User: The target is the nitrogen regulatory protein P-II from Gammaproteobacteria, and the starting design is a 70-residue minibinder.

Target: MDINKVTAIFDEFRLKEVVETLIRHGVKGFTLHPVRGRGYYFDSFNENHLIKHIQMEIYAKAEQAKEIAQLIVDAAHVNADSEGLVCIVPVNDLLWIHDKRSATDNDFQFHR

Starting design: SEGLTLTVWEPGVDRVSEEELRRRLEELVERYAGTEEAPYAYAFAAQASNIKGDPEATEYFLELLRRAQS

A model of the two together, with the target as the first chain:
């Protein structure tokens, strides 16, 4: 089984939309943390040149990663000024610390 | 630190009973209620409930998230 990591960075105020769409499509598991960075329209947001975003990581089957990424883009997008990105990278191996085991197909869920 | 809230998906969620998970998640959201970190706690609780296969809890925490970001 091929695993990908989907990494998304988006406006913190879009969290509810992103989480709702991922849950609705059966995506299980993500890691969230706040990040700060400068975007295109930092002056429009005016606060000390750093804007609060969320970084989210999702591990998924490779064949589903692009569709999950597109769902995040659509959920996080508001208008042409929306900042952020979603990228997909291959994962050579994934091990669960709790179980001391390699991931298997049954660890990843997604439906359309 | 300011604005730092981590919500971590743990692969062990499926190994905790539904009742124990609900107790832990309710405690978590009460701890962060009314704080600027509350949406992160609500998102975590919703997803953990989703992983567990508890749709009633999932919707409850999603509603808390919606209200926090309205």
């Amino acid at each position: 089984m091929d695993i990908n990591k989907v990494t998304a960075i988006f406006d913190e105020f879009r969290l509810k939309e992103v989480v709702e769409t991922l849950i609705r499509h059966g995506v299980k598991g993500f890691t969230l943390h706040p990040v700060r960075g400068r975007g295109y329209y930092f002056d429009s947001f005016n606060e000390n040149h750093l804007i609060k975003h969320i970084q989210m990581e999702i591990y998924a089957k490779a064949e589903q990663a692009k569709e999950i990424a597109q769902l995040i883009v659509d959920a996080a997008h508001v208008n042409a000024d929306s900042e952020g990105l979603v990228c997909i990278v291959p994962v050579n191996d994934l091990l669960w610390i709790h179980d001391k085991r390699s991931a298997t197909d049954n660890d990843f869920q997604f439906h359309r | 630190s300011e604005g730092l809230t981590l919500t971590v998906w743990e692969p062990g969620v499926d190994r905790v009973s539904e009742e124990e998970l609900r107790r832990r998640l309710e405690e978590l959201v009460e701890r962060y209620a009314g704080t600027e970190e509350a949406p992160y706690a609500y998102a975590f609780a919703a997803q953990a409930s989703n992983i567990k296969g508890d749709p009633e809890a999932t919707e409850y925490f999603l509603e808390l998230l919606r209200r926090a970001q309205s």

What is the site like?

Expert: It spans a target helix carrying Lys16, Val19, Glu20 and Ile23, a strand from Phe30 to Pro34, and a patch around Trp96, His98 and Asp99. All structures here are modelled, and every effect on binding is an estimate that no experiment has tested.

User: What happens in the first trial, with tryptophan in place of both Leu6 and Pro39, threonine in place of Tyr40 and glutamate in place of Ile51?

Expert: The combination is predicted to be harmful. Originally, Tyr40 rests against the target's Pro34 and Ile54, Ile51 meets its Lys28, and Leu6 and Pro39 graze its Leu32 and Leu15, respectively. The variant cannot be placed reliably, and no single mutation can be blamed.

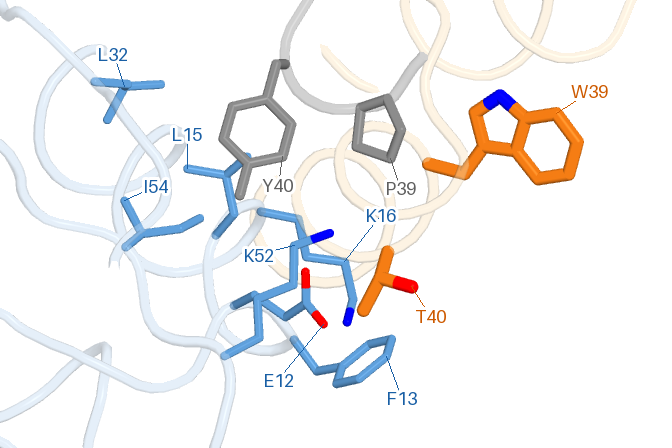
Threonine in place of Tyr40 and tryptophan in place of Pro39, overlaid on the earlier pose near target Leu15 and Ile54, with old side chains gray, new ones orange and target residues blue. Throughout, dashed lines are the polar contacts of just the one model drawn; a bond that most other predictions lack is treated as absent in the text.

User: And glutamate in place of Ile51 alone?

Expert: That is also predicted to be harmful. Ile51, in the binder's third helix, lies against target Lys28. Glutamate could in principle pair with lysine, but no dependable pose emerges, so an uncharged side chain may suit this spot better.

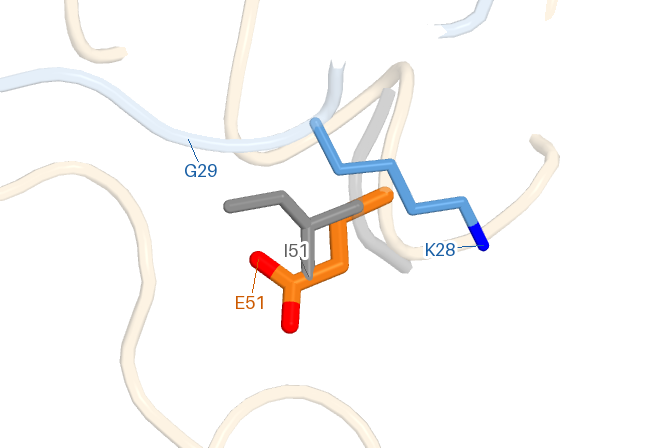
Glutamate in place of Ile51, beside target Lys28 and Gly29.

User: What about lysine in place of Leu65?

Expert: It is predicted to be very harmful. Leu65, in the fourth helix, nestles against target Lys16 and Val19, and with lysine the binder's placement becomes uncertain. A positive charge probably sits poorly between another lysine and a nonpolar valine.

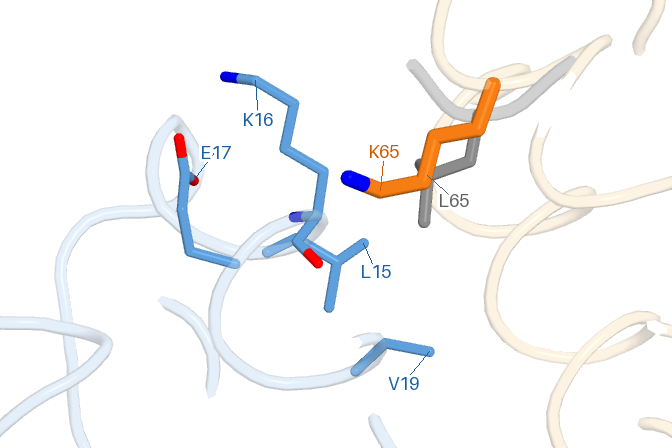
Lysine in place of Leu65, overlaid on the earlier pose near target Lys16 and Val19.

User: How does phenylalanine in place of Thr58 fare?

Expert: This mutation is predicted to be very harmful, so the starting design stays. Thr58, also in the fourth helix, touches target Ile23, as do the binder's Asn50 and Leu62. The variant has no trustworthy pose, perhaps because a large ring crowds that shared space.

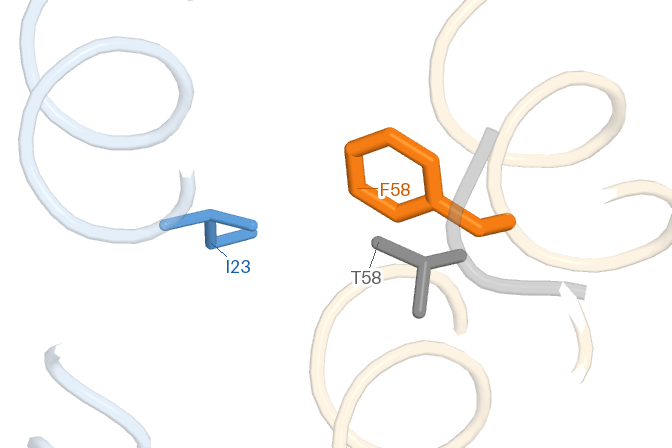
Phenylalanine in place of Thr58, beside target Ile23.

User: What does lysine in place of Glu10 do?

Expert: It is predicted to be helpful, and this becomes the best design so far. Glu10, in the first helix, has no consistent partner, whereas lysine reaches target Asp107 and Gln109. Reversing the charge plausibly suits the acidic aspartate, although no salt bridge is modelled.

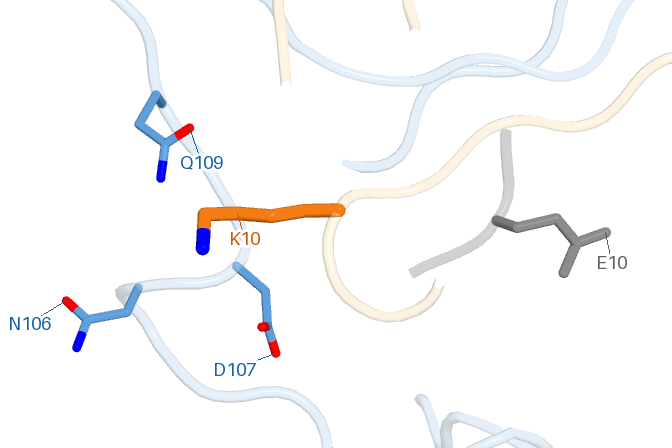
Lysine in place of Glu10 near target Asp107 and Gln109, with the old binder overlaid on the new pose.

User: Keeping Lys10, what about glutamine in place of Trp9?

Expert: That is predicted to be very harmful. From a binder loop, Trp9 contacts target Gly29, Phe30, Ile58, Tyr59 and Trp96. With glutamine, the binder finds no convincing position. A smaller, polar side chain presumably cannot replace the broad ring in these largely aromatic surroundings.

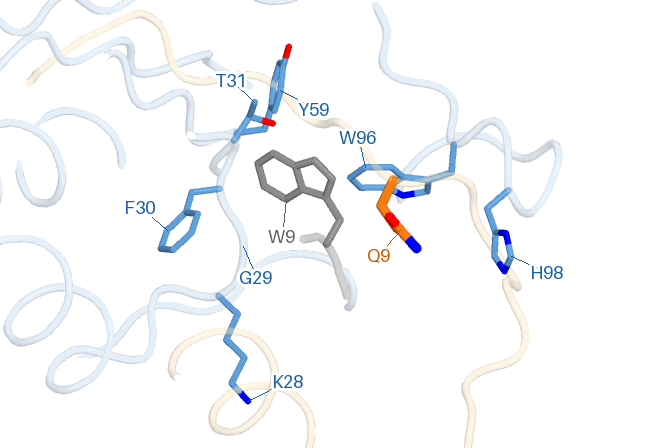
Glutamine in place of Trp9, overlaid on the earlier pose near target Phe30, Tyr59 and Trp96.

User: And lysine in place of Arg15?

Expert: Although it keeps the charge, it is predicted to be very harmful. Arg15, in the first helix, leans on target His98 and forms a salt bridge with target Asp99. Lysine keeps the histidine contact but loses the bridge, and binder Lys10 leaves target Gln109. Arginine's longer reach and forked tip may be what the aspartate needs.

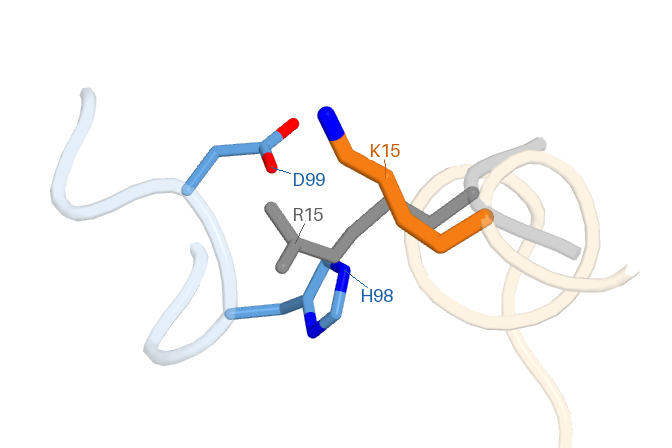
Lysine in place of Arg15, beside target His98 and Asp99.

User: What comes of a trial with alanine in place of Leu4, arginine in place of Ala43, methionine in place of Gln47 and phenylalanine in place of Gln69?

Expert: Together they are predicted to be very harmful. Beforehand, Leu4 skims the target strand and Ala43 sits against target Leu15. Gln47 hydrogen-bonds to the target backbone at Val27, and Gln69 does so at Glu12 and Lys16. The variant has no reliable pose. Lost hydrogen-bonding groups or crowding by arginine could contribute, but the trial cannot separate them.

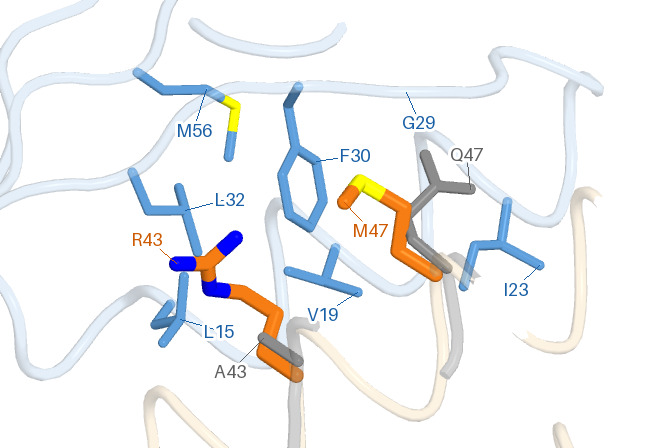
Methionine in place of Gln47 and arginine in place of Ala43, overlaid on the earlier pose near target Leu15, Ile23 and Phe30.

User: How about methionine in place of Lys10, leucine in place of Arg15, aspartate in place of Glu36 and glutamate in place of Arg66?

Expert: This set is predicted to be very harmful. Met10 and Leu15 make no lasting contact, so the salt bridge to target Asp99 goes. The shorter Asp36 only brushes target Lys52, which Glu36 bridges. Glu66 still touches target Lys16 but loses the bridge to its Glu20. The missing charge pairs are a likely cause, though their separate shares are unknown.

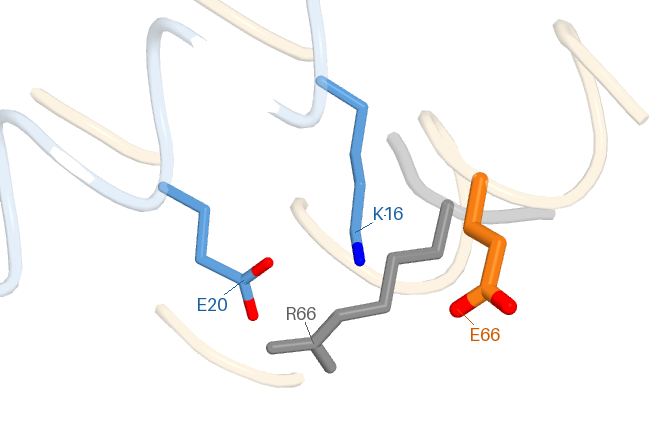
Glutamate in place of Arg66, beside target Lys16 and Glu20.

User: What about tryptophan in place of Glu2?

Expert: It is predicted to be harmful. Glu2, near the binder's N-terminus, has no stable contact, and tryptophan only grazes target Pro34. Binder Leu6 gains contact with target Leu32, while Lys10 loses target Gln109. These shifts do not clearly explain the outcome.

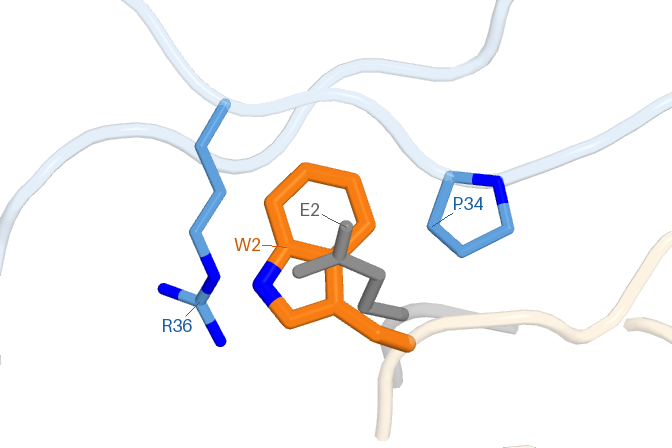
Tryptophan in place of Glu2, near target Pro34 and Arg36.

User: And serine in place of Thr7?

Expert: Serine is predicted to be helpful and joins Lys10 in the best design so far. At this position in the binder's strand, both residues touch target Thr31 and hydrogen-bond to it. Serine keeps the hydroxyl and drops a methyl group, but the contacts do not reveal why that helps.

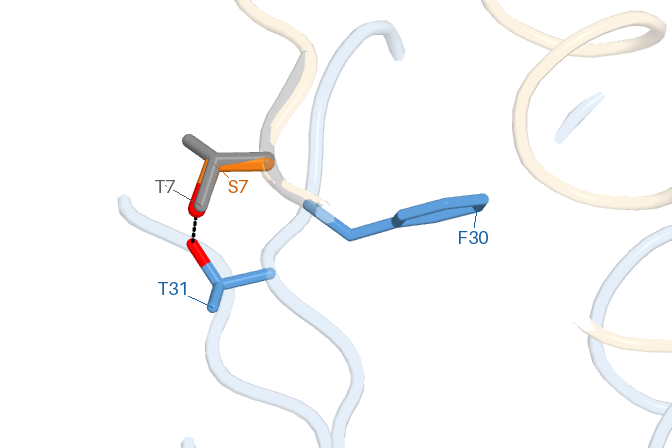
Serine in place of Thr7, beside target Phe30 and Thr31.

User: On that design, what does leucine in place of Gln69 do?

Expert: It is predicted to be very harmful. Gln69, at the end of the fourth helix, hydrogen-bonds to the backbone of target Glu12 and Lys16 and touches target Phe13. Leucine meets target Leu15 instead. Its side chain cannot form hydrogen bonds, and the nonpolar contact apparently does not compensate.

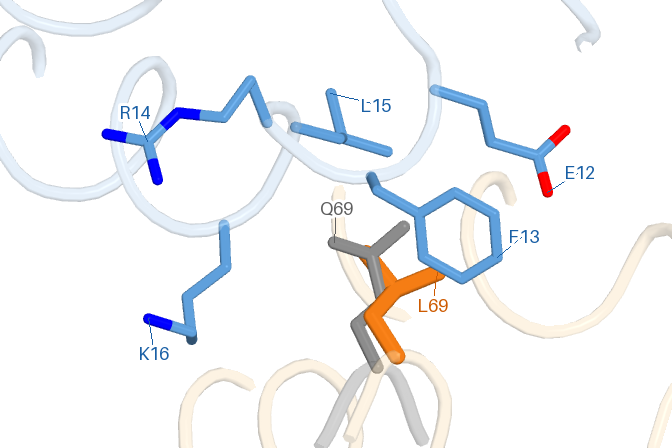
Leucine in place of Gln69, near target Glu12, Phe13, Leu15 and Lys16.

User: How does glutamine in place of Trp9 fare with Ser7 present?

Expert: Again it is predicted to be very harmful. Here Trp9 lies against target Gly29, Phe30, Tyr59 and Trp96, and glutamine leaves the pose unresolved, which reinforces the case for a large aromatic ring.

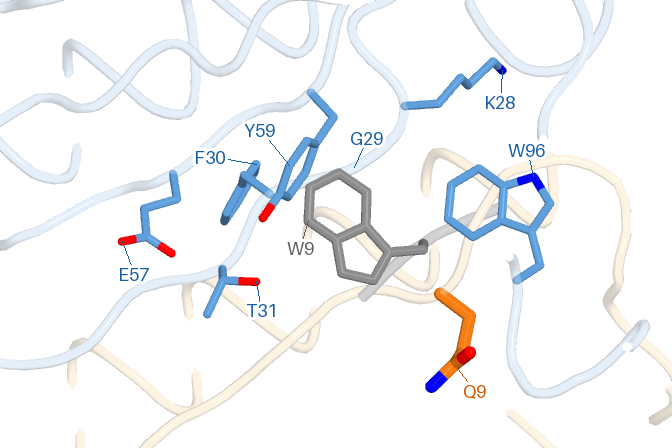
Glutamine in place of Trp9, near target Phe30, Tyr59 and Trp96.

User: What about leucine in place of Arg66?

Expert: That mutation is predicted to be harmful. The fourth helix trades its salt bridge with target Glu20 for a leucine contact with target Lys16, and binder Gln69 stops resting against that lysine. Glutamate here also loses the bridge, suggesting that a positive charge suits the position.

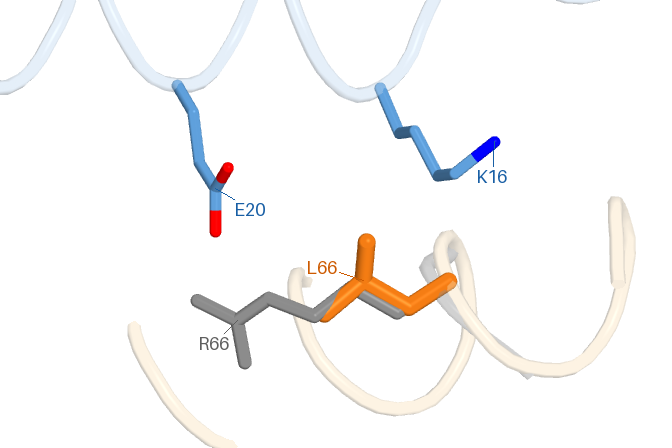
Leucine in place of Arg66, beside target Lys16 and Glu20.

User: And lysine in place of Leu65, now alongside Ser7 and Lys10?

Expert: It is still predicted to be very harmful. Leucine covers target Lys16 and Val19 as before, while the lysine variant cannot be positioned with confidence. The preference for a nonpolar side chain seems to persist.

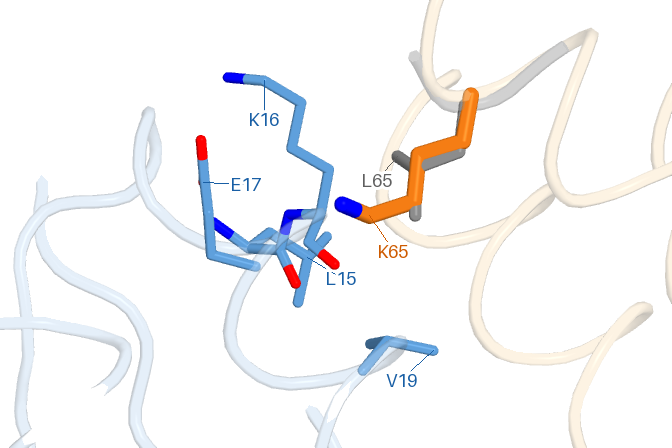
Lysine in place of Leu65, overlaid on the earlier pose near target Leu15, Lys16 and Val19.

User: What happens with serine in place of Thr5, phenylalanine in place of Leu6, methionine in place of Tyr40 and alanine in place of Ile51?

Expert: The group is predicted to be helpful, and all four enter the best design so far. Flexible Met40 keeps tyrosine's contacts with target His33, Pro34 and Ile54 and adds Leu32. Phe6 retains the backbone hydrogen bond to target Leu32, Ala51 still meets target Lys28, and Ser5 touches target His33 more lightly than threonine does. Elsewhere, binder Asn50 gains a hydrogen bond to the backbone of target Val27. Methionine may fit the strand better, but no mutation can be credited alone.

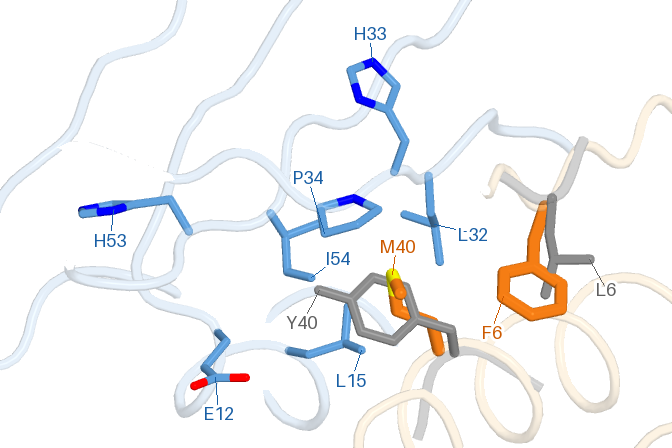
Methionine in place of Tyr40 and phenylalanine in place of Leu6, near target Leu32, His33, Pro34 and Ile54.

User: From there, what does tyrosine in place of Gly12 do?

Expert: It is predicted to be very harmful. Gly12, in the first helix, just reaches target His98, while tyrosine finds no steady partner. Binder Ser7 loses target Thr31, and the backbone hydrogen bond to target Leu32 passes from binder Phe6 to Leu4. This suggests that accommodating the ring shifts the binder's strand out of register.

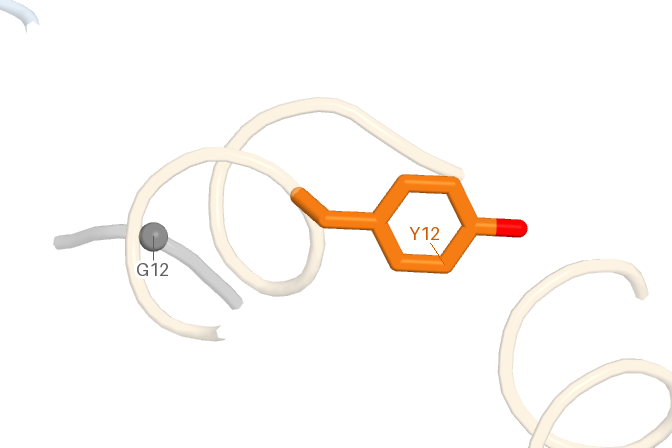
Tyrosine in place of Gly12, with the old binder overlaid on the new pose and no target residue close enough to draw.

User: Which design is best overall?

Expert: It is the one carrying Ser5, Phe6, Ser7, Lys10, Met40 and Ala51, which is predicted to be far better than the start and has a confidently modelled interface.

Final design: SEGLSFSVWKPGVDRVSEEELRRRLEELVERYAGTEEAPMAYAFAAQASNAKGDPEATEYFLELLRRAQS

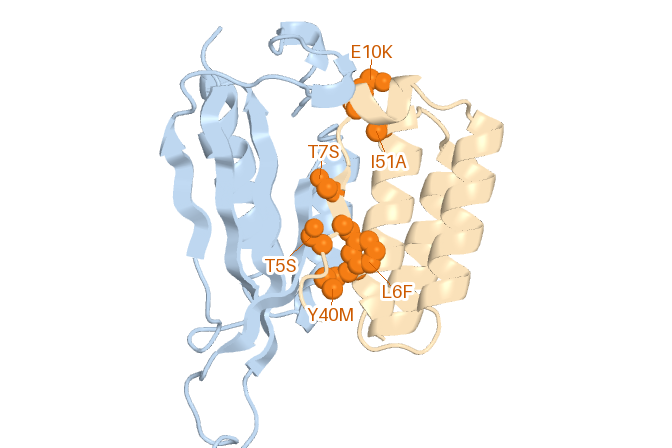
The whole final complex, with the target pale blue, the binder pale orange and side chains that differ from the start as orange spheres.

User: What does this target want from a binder?

Expert: The predictions favor a large aromatic at binder position 9 against target Phe30, Tyr59 and Trp96, and a nonpolar Leu65 against target Val19. They favor arginines at 15 and 66 to pair with target Asp99 and Glu20, lysine at 10 near target Gln109, and glutamine at 69 to hydrogen-bond to the target backbone. The preferred binder strand pairs with target Phe30 and Leu32, with Ser7 meeting target Thr31. The binder's Glu36, Met40, Ala43 and Gln47 also line the interface, though their support comes only from grouped mutations.

The predictions argue against glutamate at binder position 51, lysine at 15 or 65, bulky rings at 2, 12 or 58, and trading salt bridges or hydrogen bonds for nonpolar contact.